Mutating a nanobody against a Burkholderiales pathogenicity locus protein

The target, the pathogenicity locus protein from Burkholderiales: MFSQKSPTTSSSEYTAAIEDLQRIPGVGPSIAQDLYEQGWRRVDELKGVDPQALYQRQCELQGGHVDRCRLYVARCAVYFAESPHPDPEKLKWWNWKHGH

The starting nanobody, numbered sequentially along its chain: QVQLVESGGGLVQAEGSLRLSCLVSGDISRYNYMGWYRQAPGKQREFVARIGYNGGTYYADSVRGRFTISKDNSKKTLYLQMGSLQPEDTAVYYCRLLGYRDYWGQGTQVTVSS

In silico complex, binder last:
Amino acid sequence: MFSQKSPTTSSSEYTAAIEDLQRIPGVGPSIAQDLYEQGWRRVDELKGVDPQALYQRQCELQGGHVDRCRLYVARCAVYFAESPHPDPEKLKWWNWKHGH
Amino acid sequence: QVQLVESGGGLVQAEGSLRLSCLVSGDISRYNYMGWYRQAPGKQREFVARIGYNGGTYYADSVRGRFTISKDNSKKTLYLQMGSLQPEDTAVYYCRLLGYRDYWGQGTQVTVSS
């Protein structure tokens, strides 16, 4: 927050975080960057997180509405983080449209 | 451990000005956004202004053009310059560190008399 730092592609910490976050189903480079900017560094940090709060944080930072599919991805992300042996059907983020 | 301490509140006449400060301490290396919120008696806490690490700013419509958010990186301090103050700006003002874990200051009272 109080230093002028630019992310570089050579930063090992940045690269490791982006790669780890992209393990989440439905999370590509753009969403991984959003999560990184919120302060997330690893998938396991999402254990116990309320997916609605994760979605709402992104809305706050963008100053408005964020596509509802980001809420479905957030639900899938928390499930993925909490599940050592995930059900393959529950890794399909579009299956989280209704909160299950 | 992160701490946010607001200061600079007080009593001011309508059309007056105040500058609020928020001193930040602790490890905030993961945080890229800070903001000001306010809560008037009997109302919900509401957004006032936000600033990013790169200086990008965003304001609530009710304060745009009157308030300016800024930061001093060397002092680890967030500012809110409030101008053209009106009685409806009377509230407790809170500093917030936004991210995967939110931190809030204890608040500073601003009272605008007519």

All structures and binding effects here are computed predictions, with nothing measured in the laboratory.

1. Is methionine in place of the nanobody's Ile51 worth pursuing? No, it is predicted to bind worse. Ile51, in CDR2, only grazes the target's Met1, and the variant has no reliable pose. So faint a contact does not explain the loss, though the branched side chain may support the loop. Isoleucine stays.

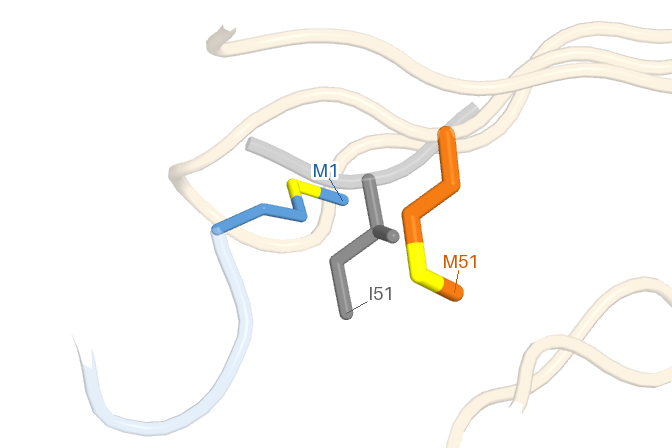
Methionine in place of Ile51 near target Met1, with the old side chain gray, the new one orange and target residues blue. Only one of the repeated predictions is pictured each time, with dashes for its possible hydrogen bonds; some don't hold up in repeat predictions, and the text doesn't count them.

2. Is aspartate in place of Arg101 better, worse or the same? Far worse, by prediction, so it is dropped. This CDR3 arginine merely brushes the target's Arg57, and the variant cannot be placed with confidence. A negative charge might seem to suit that neighbour, so the contacts leave the result unexplained.

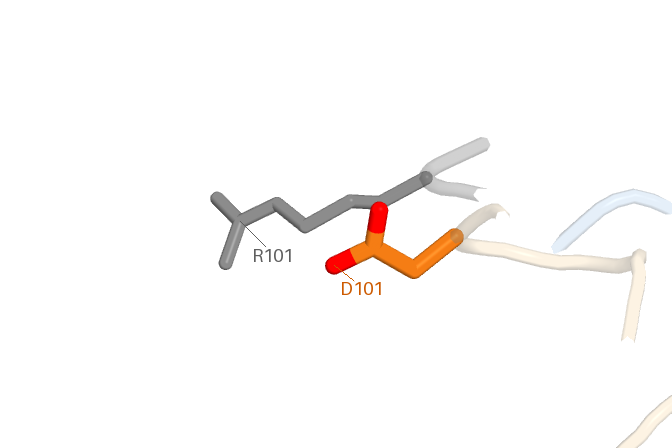
Aspartate in place of Arg101, laid onto the earlier pose, with no target residue close enough to draw.

3. What is the effect of glutamate in place of Asp102? Very unfavourable: predicted binding suffers badly. Asp102, in CDR3, forms a salt bridge with the target's Arg57, whereas the variant finds no dependable pose. Glutamate keeps the charge but adds a methylene, which suggests that reach matters here. Aspartate is retained.

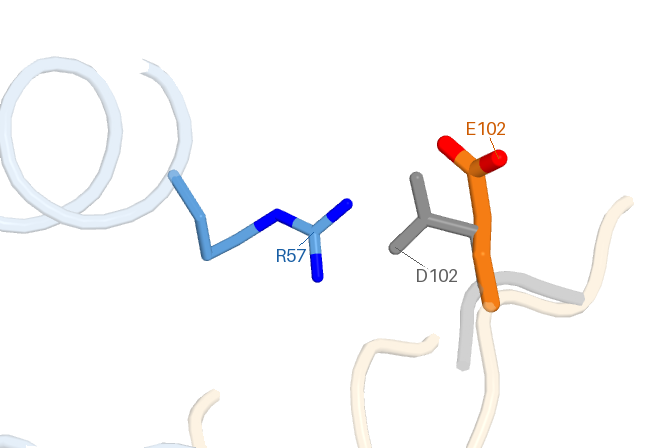
Glutamate in place of Asp102, laid onto the earlier pose, with target Arg57.

4. Is threonine in place of Arg50 harmful or helpful? Harmful, the prediction says, and arginine stays. From CDR2, Arg50 hydrogen-bonds to the backbone of the target's Glu60. The variant's placement is uncertain, and threonine is probably too short to make that bond.

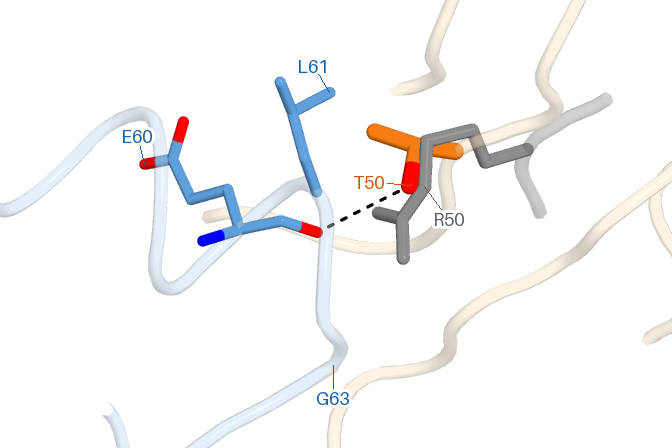
Threonine in place of Arg50, with target Glu60, Leu61 and Gly63.

5. Is serine in place of Arg30 worth keeping? No, it is expected to bind far worse. This CDR1 arginine hydrogen-bonds to the target's Gly39 backbone, rests against Gly39 and Arg41, and forms a salt bridge with Glu45. Serine yields no convincing pose. It would relieve the like-charge crowding with the target's Arg41 and Arg42, but the lost reach and salt bridge apparently matter more.

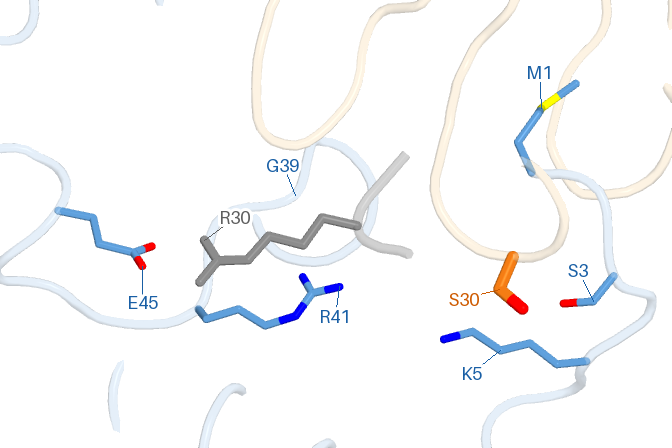
Serine in place of Arg30, laid onto the earlier pose, with target residues including Gly39, Arg41 and Glu45.

6. Does aspartate in place of Gly99 leave binding better, worse or the same? Far worse, as modelled. The backbone of Gly99, in CDR3, hydrogen-bonds to the target's Arg57, and the variant has no trustworthy pose. Even a complementary charge may not fit where the loop needs glycine's small size or flexibility. The starting sequence remains the working design.

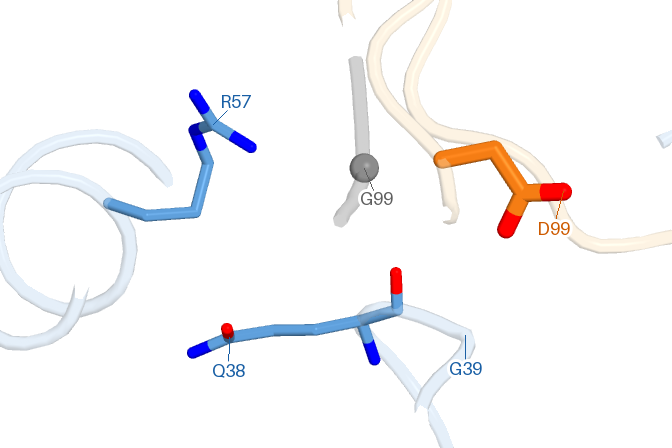
Aspartate in place of Gly99, laid onto the earlier pose, with target Gln38, Gly39 and Arg57.

7. How does threonine in place of Ile28 affect binding? Favourably: predicted binding improves, and this becomes the working design. Ile28, in CDR1, lies against the target's Met1 and Phe2. Threonine still meets Phe2 and makes a backbone-to-backbone hydrogen bond with Met1. Elsewhere, the nanobody's Tyr37 gains a hydrogen bond to target Glu60, while its Tyr53 bonds to target Ser6 and touches Pro7. The smaller, still branched side chain may let the target's N-terminus settle more snugly.

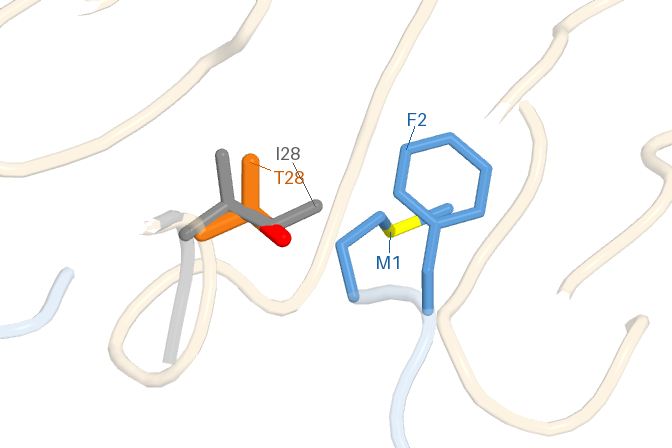
Threonine in place of Ile28, with target Met1 and Phe2.

8. Is histidine in place of Arg96 harmful or helpful? Harmful, according to the prediction. Arg96, in CDR3, forms a salt bridge with the target's Glu60. Histidine, shorter and mostly uncharged, keeps no consistent contact with the target. The nanobody's Arg50 now leans on Glu60, but that seems a poor substitute for the charge pair. Arg96 stays.

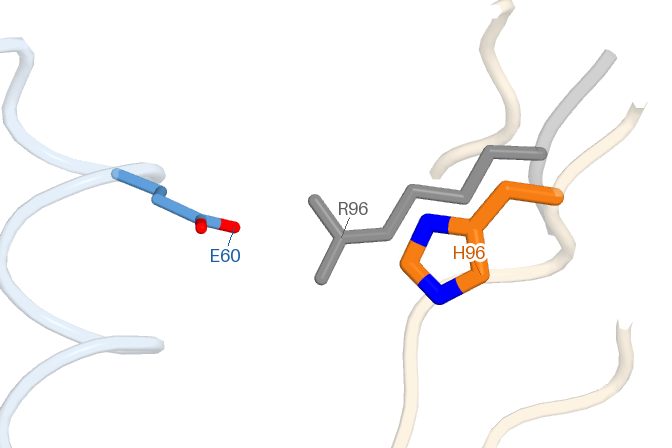
Histidine in place of Arg96, with target Glu60.

9. Is leucine in place of Ile51 worth pursuing? No, its computed binding is far worse. Isoleucine's glancing contact with the target's Met1 gives way to an unresolved pose. Leucine has the same size but branches farther from the backbone, so shape within the nanobody may count for more than hydrophobicity alone.

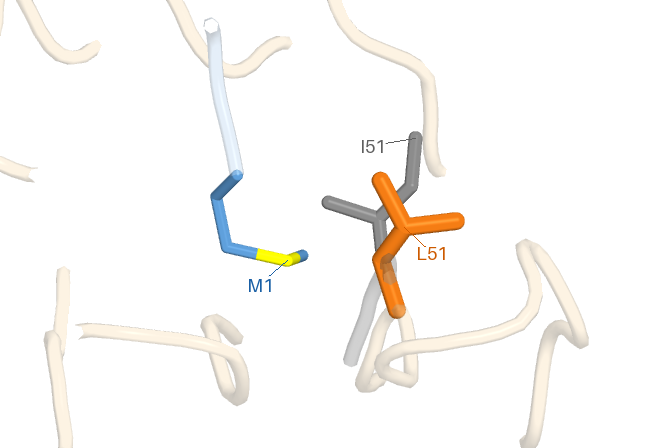
Leucine in place of Ile51, with target Met1.

10. Is methionine in place of Gly52 better, worse or the same as the working design? Worse, by prediction, so it is set aside. This CDR2 glycine hardly meets the target's Met1, while methionine reaches the target's Leu61. The new hydrophobic contact does not account for a loss; perhaps the long side chain is awkward to accommodate.

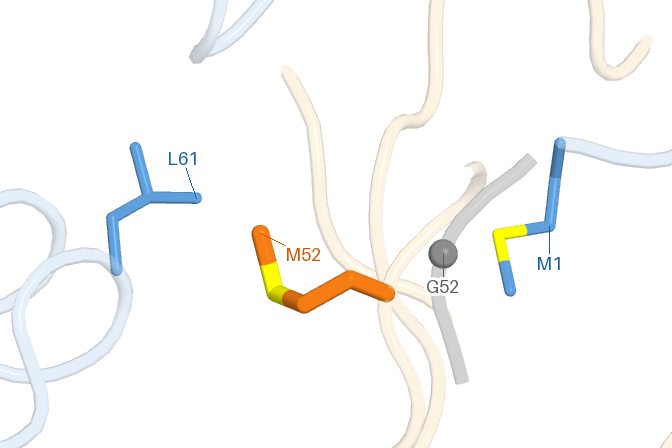
Methionine in place of Gly52, with target Met1 and Leu61.

11. What does threonine in place of Tyr33 do to binding? Predicted binding suffers severely, and tyrosine is kept. Tyr33, in CDR1, rests on the target's Leu61, and the variant cannot be positioned reliably. A small, polar side chain probably cannot cover that leucine as a broad aromatic ring does.

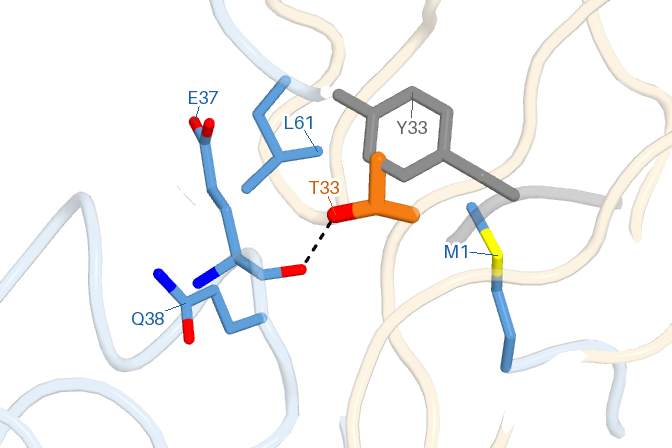
Threonine in place of Tyr33, with target Met1, Glu37, Gln38 and Leu61.

12. Is lysine in place of Tyr53 harmful or helpful? Very helpful, in the model, and it joins Thr28 in the working design. Tyr53, in CDR2, touches the target's Met1, Ser6 and Pro7 and hydrogen-bonds to Ser6. Lysine keeps only the Met1 contact, and the nanobody's Arg30 no longer sits close to the like charge of target Arg41. Less repulsion, or more freedom for the target's N-terminal loop, may help, but the contacts do not fully explain so large a gain.

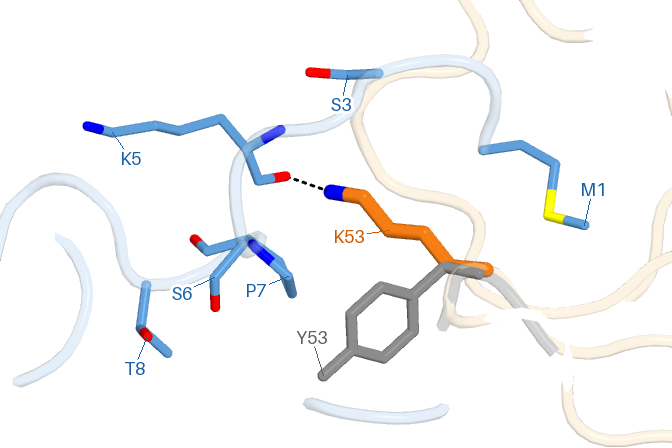
Lysine in place of Tyr53, with target residues including Met1, Ser6 and Pro7.

13. Is tryptophan in place of Gly99 worth keeping? No, it is predicted to bind far worse. Glycine offers its backbone hydrogen bond to the target's Arg57, whereas tryptophan leaves the complex without a credible pose. Since aspartate also fares badly, this spot probably has little tolerance for a side chain.

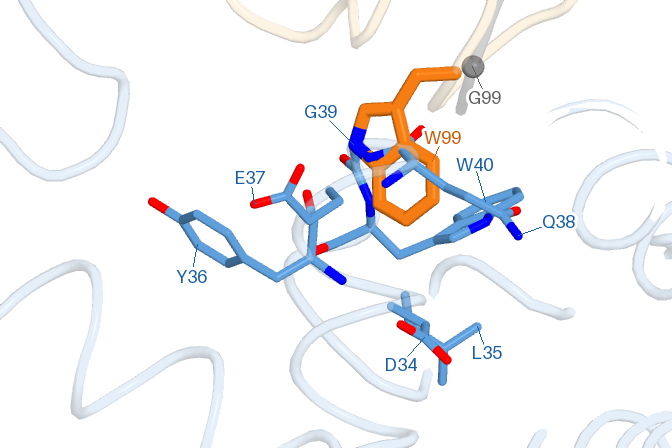
Tryptophan in place of Gly99, laid onto the earlier pose, with target residues Asp34 through Trp40.

14. Is isoleucine in place of Tyr33 better, worse or the same? Far worse, as computed, and it is not carried forward. Isoleucine still touches the target's Leu61, but the nanobody's Arg50 and Leu98 lose their contacts with that residue, and its Tyr37 loses the hydrogen bond to target Glu60. Its Arg30 also returns to the vicinity of target Arg41. Taken with threonine, this suggests that tyrosine holds a wider patch together in a way these smaller, branched residues cannot.

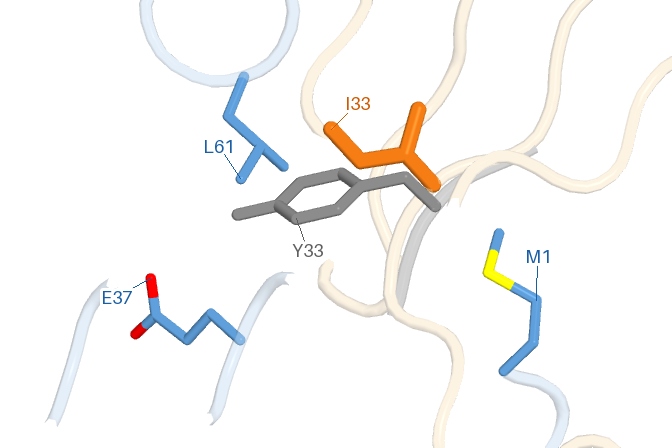
Isoleucine in place of Tyr33, with target Met1, Glu37 and Leu61.

15. What is the effect of proline in place of Ile51? Strongly unfavourable for predicted binding. Isoleucine only skims the target's Met1, yet proline leaves no well-defined pose. Proline restricts the backbone and removes its amide hydrogen, and like methionine and leucine it may disturb the support for CDR2. Isoleucine stays again.

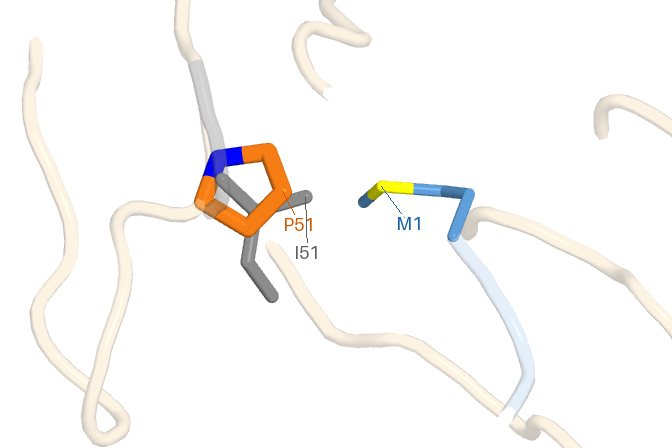
Proline in place of Ile51, laid onto the earlier pose, with target Met1.

16. Is serine in place of Gly52 harmful or helpful? Neither, apparently: predicted binding is about the same, and the working design is unchanged. Serine grazes the target's Met1 just as glycine does. The position seems to accept a small side chain more readily than a long one such as methionine.

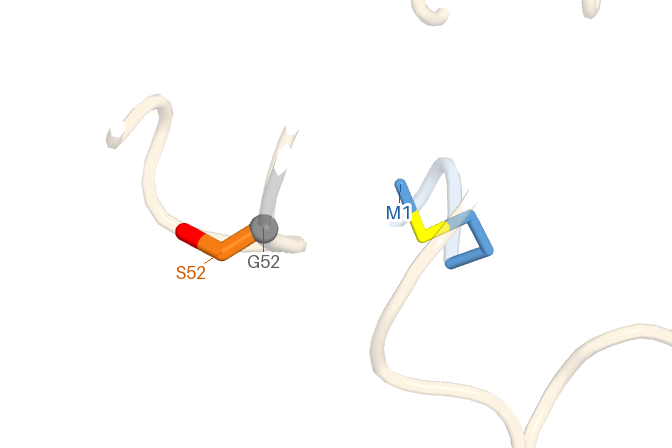
Serine in place of Gly52, with target Met1.

The best design has threonine in place of Ile28 and lysine in place of Tyr53. It is predicted to bind far better than the start, with moderate confidence in the modelled interface.

Its sequence: QVQLVESGGGLVQAEGSLRLSCLVSGDTSRYNYMGWYRQAPGKQREFVARIGKNGGTYYADSVRGRFTISKDNSKKTLYLQMGSLQPEDTAVYYCRLLGYRDYWGQGTQVTVSS

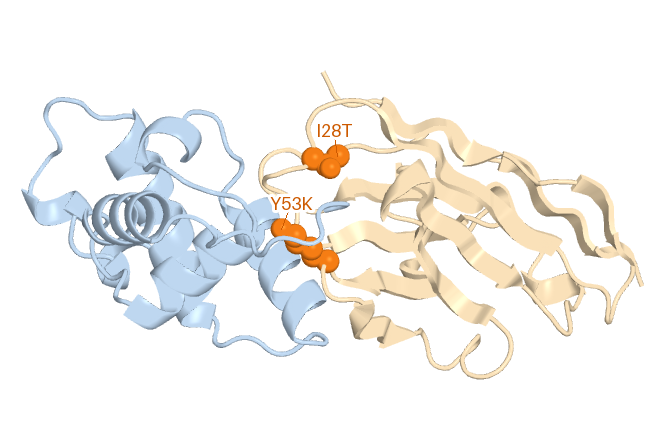
The final complex, with the target pale blue, the nanobody pale orange and the side chains that differ from the start as orange spheres.

The predictions favour a binder that holds three parts of this target. At the N-terminus, the target's Met1 receives backbone hydrogen bonds from the nanobody's Thr28 and Tyr31, while Phe2 lies against its Val24, Met34, Lys71, Asn73 and Lys76. Here threonine is preferred to isoleucine at nanobody position 28, and lysine to tyrosine at 53. Around the target's Gln38 to Glu45, the nanobody's Tyr100 provides packing and a backbone bond, and position 30 favours a long, positive arginine. Along the helix bearing the target's Arg57, Glu60 and Leu61, the nanobody does best with a short acid at 102, arginines at 50 and 96, and an aromatic tyrosine at 33.

The predictions also favour keeping the nanobody's Gly99, Ile51 and Arg101, although the last two hardly touch the target, and keeping position 52 small. They argue against shortening the interface arginines, lengthening Asp102, or assuming that an added contact or an opposite charge must help.